Target, a probable nicotinate-nucleotide adenylyltransferase from Roseburia: MNIGILGGSFDPIHNGHLHMAKCAYESYALDQVWLIPAGHSPNKDEHGMTDAKDRFQMCKLAAQPYPWMTVSRLELDSAERSYTYRTMEKLSEQFPMHRFFFIMGGDSLDYFEQWKQPERIAKLATILVIPRDLFTIAALEKKIRLLQEQFPCDIRIVPCERFLMSSTKIRQALMRGEHPEHAFPEEVSAYIRRHHLYQS

Starting nanobody (VHH), numbered sequentially along the chain: EVQLVESGGGLVQPGGSLTLSCAASGFTSRSLFWAWYRQAPGKKRELVAGILNSGGTEYDDSVKGRFTISRDNAKNSVYLQMNSLRAEDTAVYYCARYFLDSKKRFKAVWGQGTLVTVSS

Computed backbone of the complex, before any changes:
């Protein structure tokens, strides 16, 4: 099967993430998209991440309306650091029958060569890049050519309607007691309230 | 053979209006989106407006509120309604159609351009 991979802290998952998954799924006729919430990071700044169990549950609630969307515990159940190349190696070993399509935003591609072993990720997956908007496509095409000069990689653009949303801005609004409209499905909103997440 | 043909350019006074049209022929692929670009003398070609298959539209900040992109799928055409034209809108306007080829590669086809001149 052709499987899209969307990684992230999902703190919280929001409609921007679902929009990215849907655009990739439809444009490249993927069979499924797997959400892979991050377990932990080697970076000190990530010590403030919401509990992995809450992030996983919110992802499950957000994915529920989409039969083609699955949430994986792969990174959450790992004691190791959540480097993408390791995740892709584990997926390729466990599911040698699948073809993987790694989904990222254009902002992430700008620094992709600075990731841990980016050439290994590109060997194990086709990379799907969702531009911020139509105005950034030319710059992305240029970046893709520069990366292809450095190592073999199959990087493809997913044209997608602009959807400006930020987990940081959502967390800040929730901490102020606001209810950001259209930020996430109601089931996620209810979960946040029930578990008192992102409150000051 | 795949071709895009722009029309509707011309000379217009400041504050005036024009409608650009772009018709596609020979296309068998489903498009991902249409775009209008423009290039003024001595400047780089820049995106003006785009319309996605979903119907979503995006505009350069300099034309928001003045220009409207639209499409007619039955006629395989895209349009740019340009209102409240200014001298800085003077450029050659190009139509582009973006699609995924049979190998799922991102591709574009370009028209030859139509000149818009905004002058008293």
């Amino acid at each position: 099967m052709n499987i899209g991979i969307l990684g992230g802290s999902f703190d919280p998952i929001h409609n921007g993430h679902l929009h990215m998954a849907k655009c990739a799924y439809e444009s490249y006729a993927l069979d499924q998209v797997w959400l892979i919430p991050a377990g932990h990071s080697p970076n000190k700044d990530e010590h403030g991440m919401t509990d992995a169990k809450d992030r996983f549950q919110m992802c499950k609630l957000a994915a529920q309306p989409y039969p083609w969307m699955t949430v994986s515990r792969l990174e959450l159940d790992s004691a190791e650091r959540s480097y993408t190349y390791r995740t892709m190696e584990k997926l390729s070993e466990q599911f040698p029958m699948h073809r993987f399509f790694f989904i990222m935003g254009g902002d992430s591609l700008d620094y992709f060569e600075q990731w841990k072993q980016p050439e290994r990720i590109a060997k194990l997956a086709t990379i799907l890049v969702i531009p911020r908007d139509l105005f950034t496509i030319a710059a992305l095409e240029k970046k893709i050519r520069l990366l292809q000069e450095q190592f073999p990689c199959d990087i493809r653009i997913v044209p997608c309607e602009r959807f400006l949303m930020s987990s940081t801005k959502i967390r800040q609004a929730l901490m102020r007691g606001e209810h950001p409209e259209h930020a996430f499905p109601e089931e996620v909103s209810a979960y946040i309230r029930r578990h008192h997440l992102y409150q000051s | 053979e795949v071709q895009l043909v722009e029309s509707g350019g011309g000379l217009v006074q400041p504050g005036g209006s024009l409608t650009l049209s772009c018709a596609a022929s020979g296309f068998t692929s489903r498009s991902l989106f249409w775009a209008w670009y423009r290039q003024a003398p001595g400047k780089k070609r820049e995106l003006v407006a785009g319309i996605l298959n979903s119907g979503g539209t995006e505009y350069d900040d300099s034309v928001k509120g003045r220009f409207t992109i639209s499409r007619d799928n039955a006629k395989n055409s895209v349009y740019l309604q340009m209102n409240s034209l200014r001298a800085e809108d003077t450029a050659v306007y190009y139509c582009a159609r973006y699609f995924l080829d049979s190998k799922k590669r991102f591709k574009a086809v370009w028209g030859q351009g139509t000149l818009v001149t905004v002058s008293s």

All structures and changes in binding described here are computed predictions, not measurements.

## Variant 1: Leu52→Phe

Q: What does Leu52→Phe, in the binder's CDR2 loop, do to the starting design?

A: Predicted binding is stronger, and this variant becomes the parent sequence. Leu52 rests against target Pro159 and Glu161. Phenylalanine keeps those contacts and also reaches target Leu134 and Cys160, so its broad ring probably covers this patch more fully. Elsewhere, binder Leu100 comes against target Ser27.

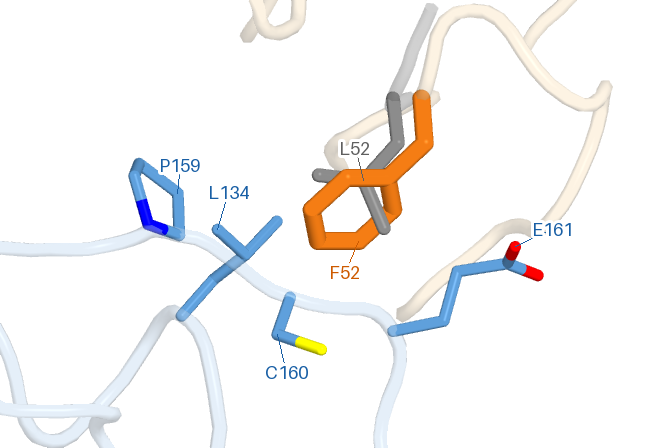
Leu52→Phe, with the old side chain in gray, the new one in orange, and target Leu134, Pro159, Cys160 and Glu161 in blue. Each close-up shows one of several predicted models, with close polar atoms joined by dashes; the text counts only contacts that most of the models share.

## Variant 2: Lys104→Phe

Q: How does the binder fare with Lys104→Phe in CDR3?

A: Predicted binding is about the same, and Lys104 stays. Either residue lies against target Tyr28, so a ring seems to offer no net advantage. The variant loses a backbone hydrogen bond to target Arg156, and binder Lys64 now sits near the similarly charged target Arg162.

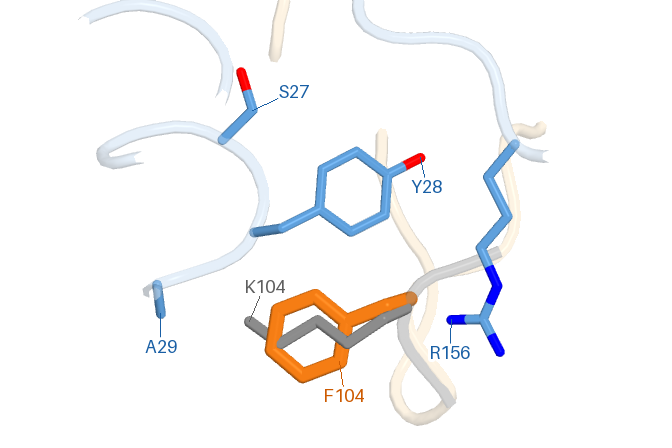
Lys104→Phe beside target Ser27, Tyr28, Ala29 and Arg156.

## Variant 3: Glu58→Val

Q: What follows when Glu58→Val removes a charge from CDR2?

A: The variant is predicted to bind worse and is set aside. Glu58 touches target Asp133 and Leu134 and hydrogen-bonds to the backbone of Leu134 and Arg162. Valine trades all this for contact with target Phe135. The hydrogen bonds apparently outweigh any repulsion between Glu58 and Asp133. Binder Ser54, Leu100 and Lys104 also lose interactions with target Glu161, Ser27 and Tyr28, respectively.

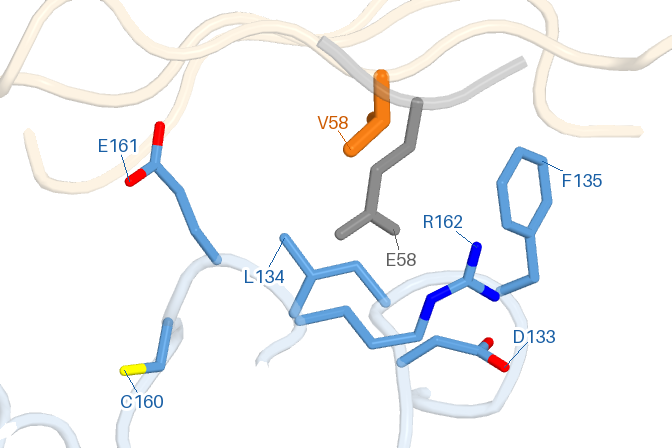
Glu58→Val among target Asp133, Leu134, Phe135 and Arg162.

## Variant 4: Phe106→Tyr

Q: Phe106→Tyr adds a hydroxyl to a CDR3 ring. What is the effect?

A: The substitution is predicted to be harmful and is not kept. Phe106 sits against target Ile137, Ile157 and Pro159, while tyrosine retains only Pro159. A polar hydroxyl probably suits this hydrophobic patch poorly, and a new contact between binder Leu32 and target Ser27 does not compensate.

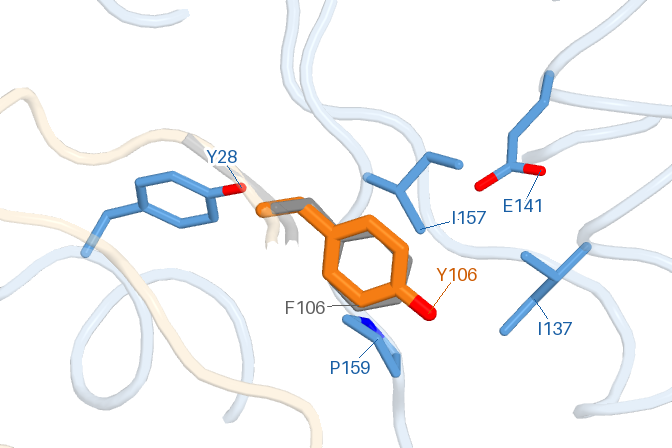
Phe106→Tyr with target Tyr28, Ile137, Glu141, Ile157 and Pro159.

## Variant 5: Phe106→Ile

Q: What does Phe106→Ile do at the same position?

A: Predicted binding is much weaker, so the parent sequence is unchanged. No reliable bound arrangement emerges, leaving no new contacts to interpret. Isoleucine is hydrophobic too, so the difficulty may lie in its shape, which branches right beside the backbone.

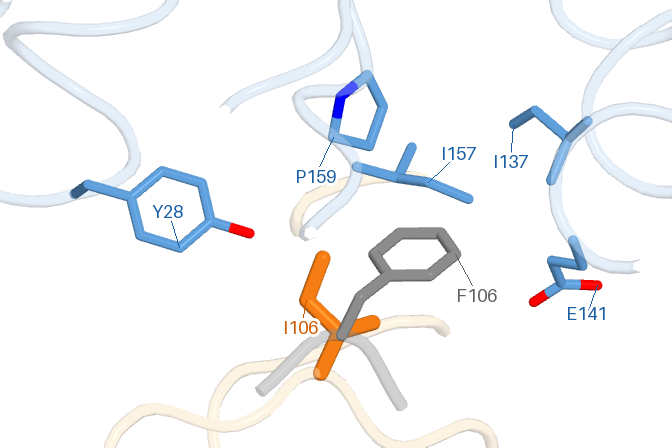
Phe106→Ile, laid onto the earlier design's pose, near target Ile137, Ile157 and Pro159.

## Variant 6: Gly50→Tyr

Q: How does Gly50→Tyr in CDR2 compare with the parent sequence?

A: It is predicted to bind far worse, and Gly50 stays. Glycine only grazes target Leu134, whereas tyrosine presses against Leu134 and Phe135. However, binder Leu47 loses its contact with Leu134, and binder Glu58 parts from target Asp133. The ring probably crowds neighbors that were already well placed.

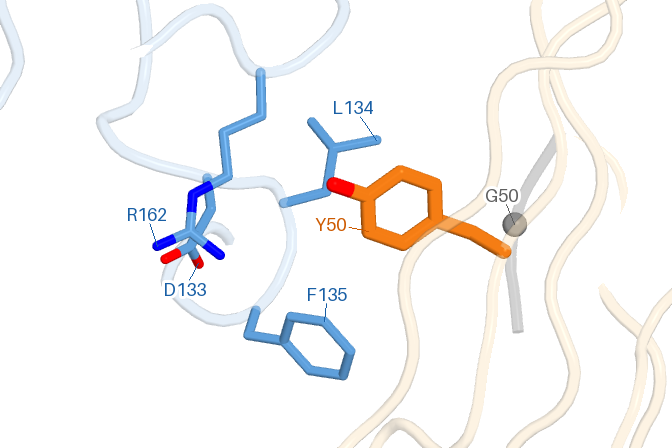
Gly50→Tyr beside target Asp133, Leu134, Phe135 and Arg162.

## Variant 7: Phe106→Leu

Q: What is the result of Phe106→Leu in CDR3?

A: The substitution is predicted to be helpful and joins Phe52 in the parent sequence. Leucine gives up target Ile137 but keeps Ile157 and Pro159, and binder Lys104 gains a backbone hydrogen bond to target Tyr28. Smaller than either ring and branching farther out than isoleucine, leucine may let the loop settle more closely.

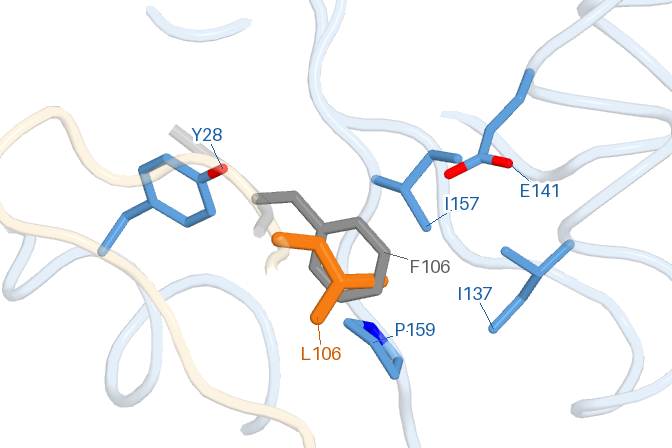
Phe106→Leu among target Tyr28, Ile137, Ile157 and Pro159.

## Variant 8: Gly56→Arg

Q: What happens when Gly56→Arg puts a positive charge in CDR2?

A: Predicted binding is weaker, and glycine is retained. Gly56 hardly meets target Glu161, while arginine lies against it and hydrogen-bonds to the backbone of target Arg162. These added contacts do not explain the loss. The loop may need a backbone shape that glycine adopts more easily.

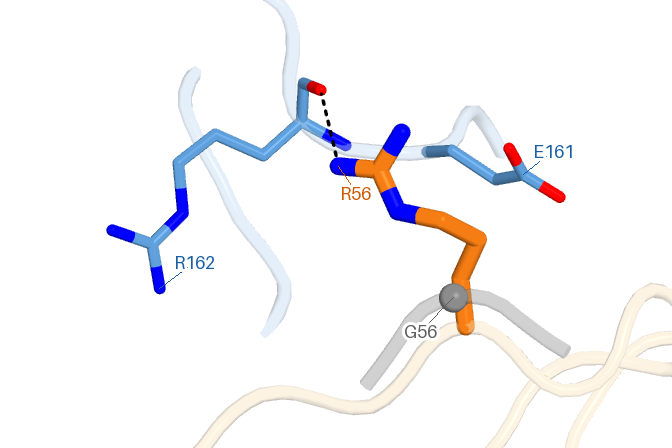
Gly56→Arg next to target Glu161 and Arg162.

## Variant 9: Phe52→Asn

Q: How does the binder respond to Phe52→Asn in CDR2?

A: The substitution is predicted to be very harmful and is dropped. Phe52 spans target Leu134, Pro159, Cys160 and Glu161, but the asparagine variant cannot be placed on the target with confidence. A short polar side chain probably cannot supply the packing that phenylalanine, or even leucine, provides.

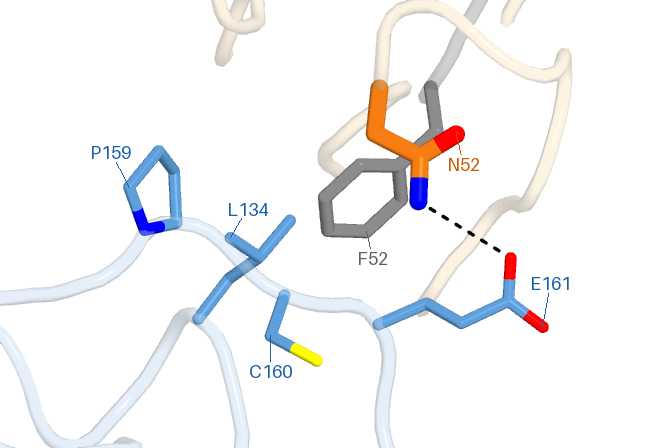
Phe52→Asn with target Leu134, Pro159, Cys160 and Glu161.

## Variant 10: Phe52→Tyr

Q: What about Phe52→Tyr at that position?

A: It is predicted to be harmless but no better, so Phe52 stays. Tyrosine still meets target Leu134, Cys160 and Glu161, and adds a hydrogen bond to the Cys160 backbone. It loses target Pro159, and binder Glu58 loses its bond to the backbone of target Arg162. The gain and losses plausibly cancel.

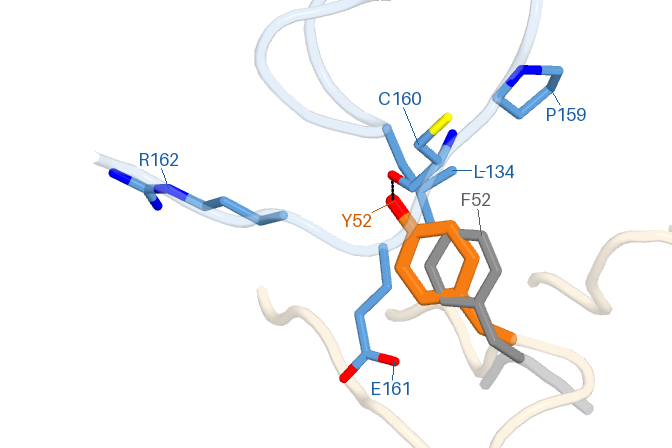
Phe52→Tyr beside target Leu134, Pro159, Cys160, Glu161 and Arg162.

## Variant 11: Gly56→Asn

Q: What does Gly56→Asn, a small polar addition to CDR2, do?

A: The variant is predicted to bind worse, and the parent sequence stands. Asparagine packs against and hydrogen-bonds to target Glu161, which glycine merely brushes. As with arginine, the contacts do not account for the result, which again suggests that the loop itself prefers glycine.

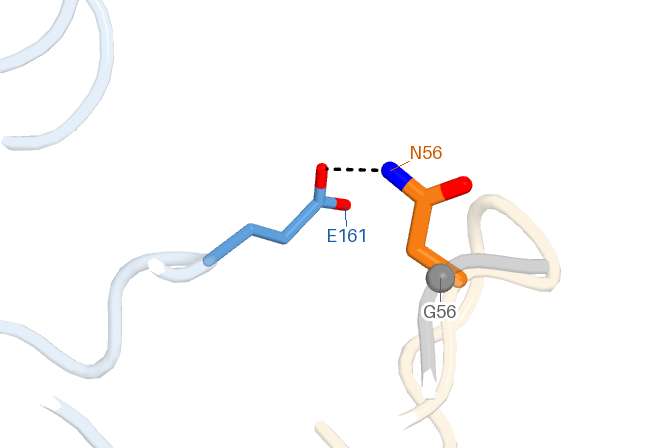
Gly56→Asn next to target Glu161.

## Variant 12: Tyr59→Arg

Q: What is the effect of Tyr59→Arg in CDR2?

A: Predicted binding is essentially unchanged, and Tyr59 is kept. Both side chains make only glancing contact with target Phe135. Tolerance of such different chemistry suggests that this side chain contributes little to the interface.

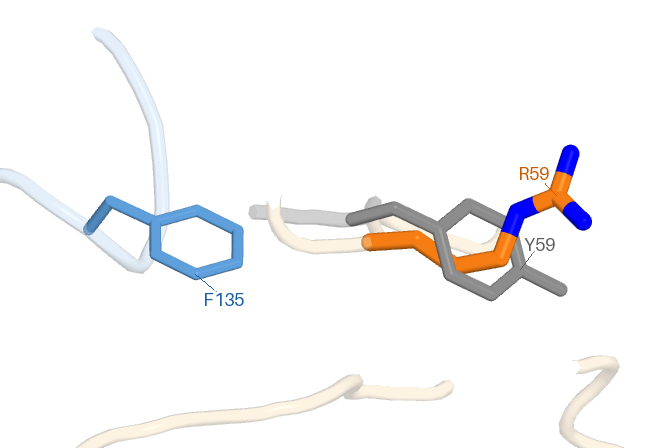
Tyr59→Arg near target Phe135.

## Variant 13: Leu100→Trp

Q: How does Leu100→Trp in CDR3 fare?

A: Predicted binding is far weaker, so Leu100 stays. Leucine touches target Ser27. Tryptophan reaches Glu26 as well, but the binder shifts on the target. Binder Phe33 loses target Leu134, and binder Leu47 moves from Leu134 and Phe135 to Ile137 and Ala138. Although binder Tyr37 gains a hydrogen bond to target Glu141, the bulky ring seems to lever the binder off a better fit.

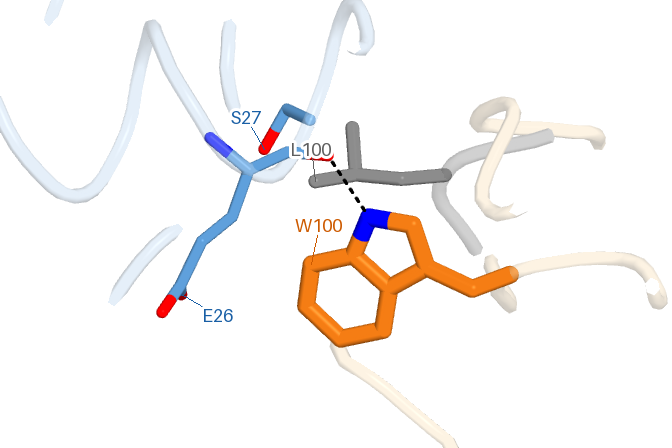
Leu100→Trp, with the old binder laid onto the new pose, beside target Glu26 and Ser27.

## Variant 14: Leu100→Phe

Q: What happens with Leu100→Phe at the same site?

A: This variant is also predicted to bind far worse and is discarded. Phenylalanine adds target Glu26 to the Ser27 contact, and the binder shifts again. Binder Phe33 and Leu47 lose target Leu134, and Leu47 exchanges Phe135 for Ile137. New contacts from binder Leu32 to target Cys160 and binder Tyr37 to target Glu141 do not make up the difference. Even the smaller ring appears too bulky here.

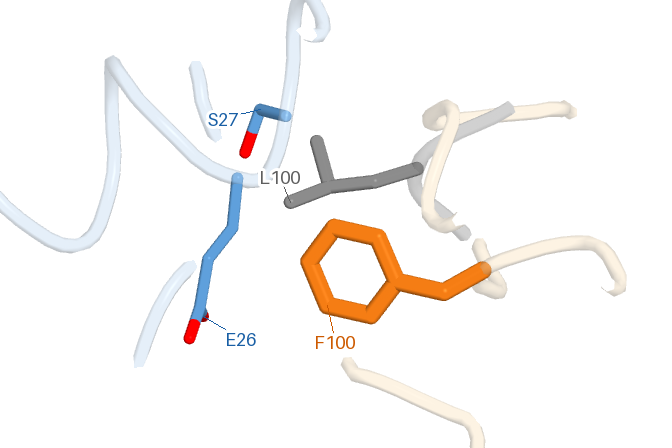
Leu100→Phe near target Glu26 and Ser27, with the old binder laid onto the new pose.

## Variant 15: Glu58→Met

Q: What comes of Glu58→Met, an uncharged side chain of similar length, in CDR2?

A: The substitution is predicted to be very harmful, and Glu58 remains. The variant yields no trustworthy model of the complex. Like valine, methionine lacks the carboxylate that can bond to the backbone of target Leu134 and Arg162, which suggests that length alone cannot replace glutamate.

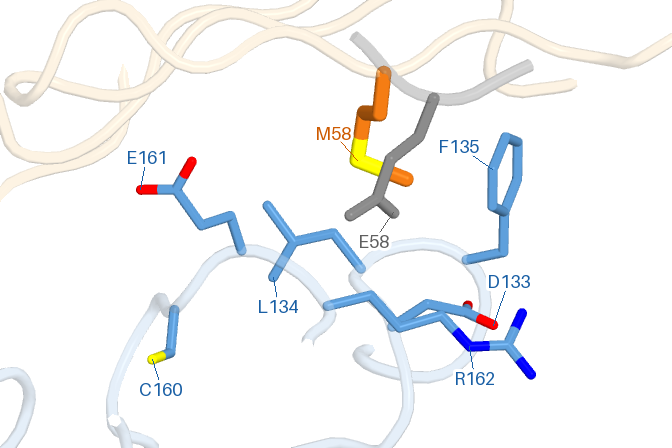
Glu58→Met with target Asp133, Leu134, Phe135 and Arg162.

## Variant 16: Leu32→Ala

Q: What does shortening a CDR1 side chain with Leu32→Ala do?

A: The variant is predicted to bind better, and the substitution is kept. Alanine touches target Pro159 just as leucine does, and binder Leu100 now reaches that proline too. Trimming position 32 probably makes room for Leu100 to close in.

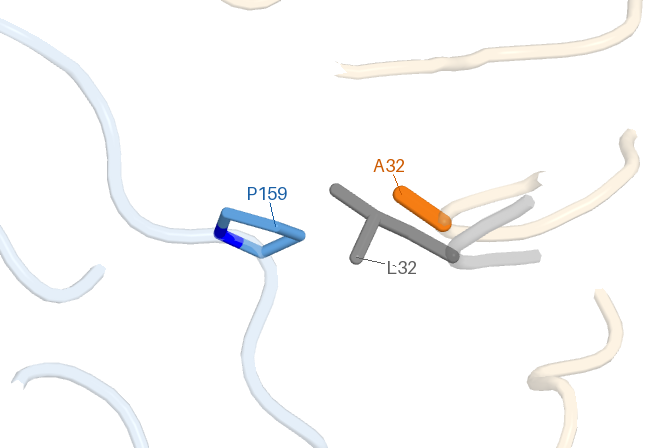
Leu32→Ala beside target Pro159.

## What the predictions favor

The best design overall carries Leu32→Ala, Leu52→Phe and Phe106→Leu. It is predicted to bind far better than the starting nanobody, with moderate confidence in the modelled interface.

Final sequence: EVQLVESGGGLVQPGGSLTLSCAASGFTSRSAFWAWYRQAPGKKRELVAGIFNSGGTEYDDSVKGRFTISRDNAKNSVYLQMNSLRAEDTAVYYCARYFLDSKKRLKAVWGQGTLVTVSS

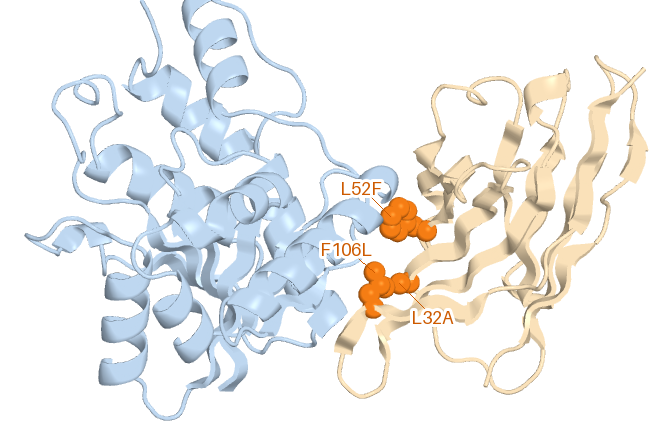
The whole final complex, with the target in pale blue, the binder in pale orange, and the side chains that differ from the start as orange spheres.

The predictions favor closely fitted hydrophobic packing around target Leu134 and Pro159. Binder position 52 does best with an aromatic ring, either phenylalanine or tyrosine. Position 106 prefers leucine against target Ile157 and Pro159, while a small alanine at 32 and a leucine at 100 share that proline. Binder Phe33 and Leu47 cover the area around target Leu134, although neither is varied here.

Among the polar contacts, the predictions favor glutamate at binder position 58, which bonds to the target backbone despite the nearby Asp133. The model also shows hydrogen bonds from binder Ser54 to target Glu161, and backbone bonds from binder Lys103 and Lys104 to target Arg156 and Tyr28. Binder positions 59 and 104 each tolerate the substitution tried.

On the binder, the predictions argue against replacing the glycines at 50 and 56, and against rings at 100, nonpolar residues at 58, asparagine at 52, and tyrosine or isoleucine at 106. Added contacts alone are a poor guide, since several larger side chains touch more of the target yet weaken predicted binding.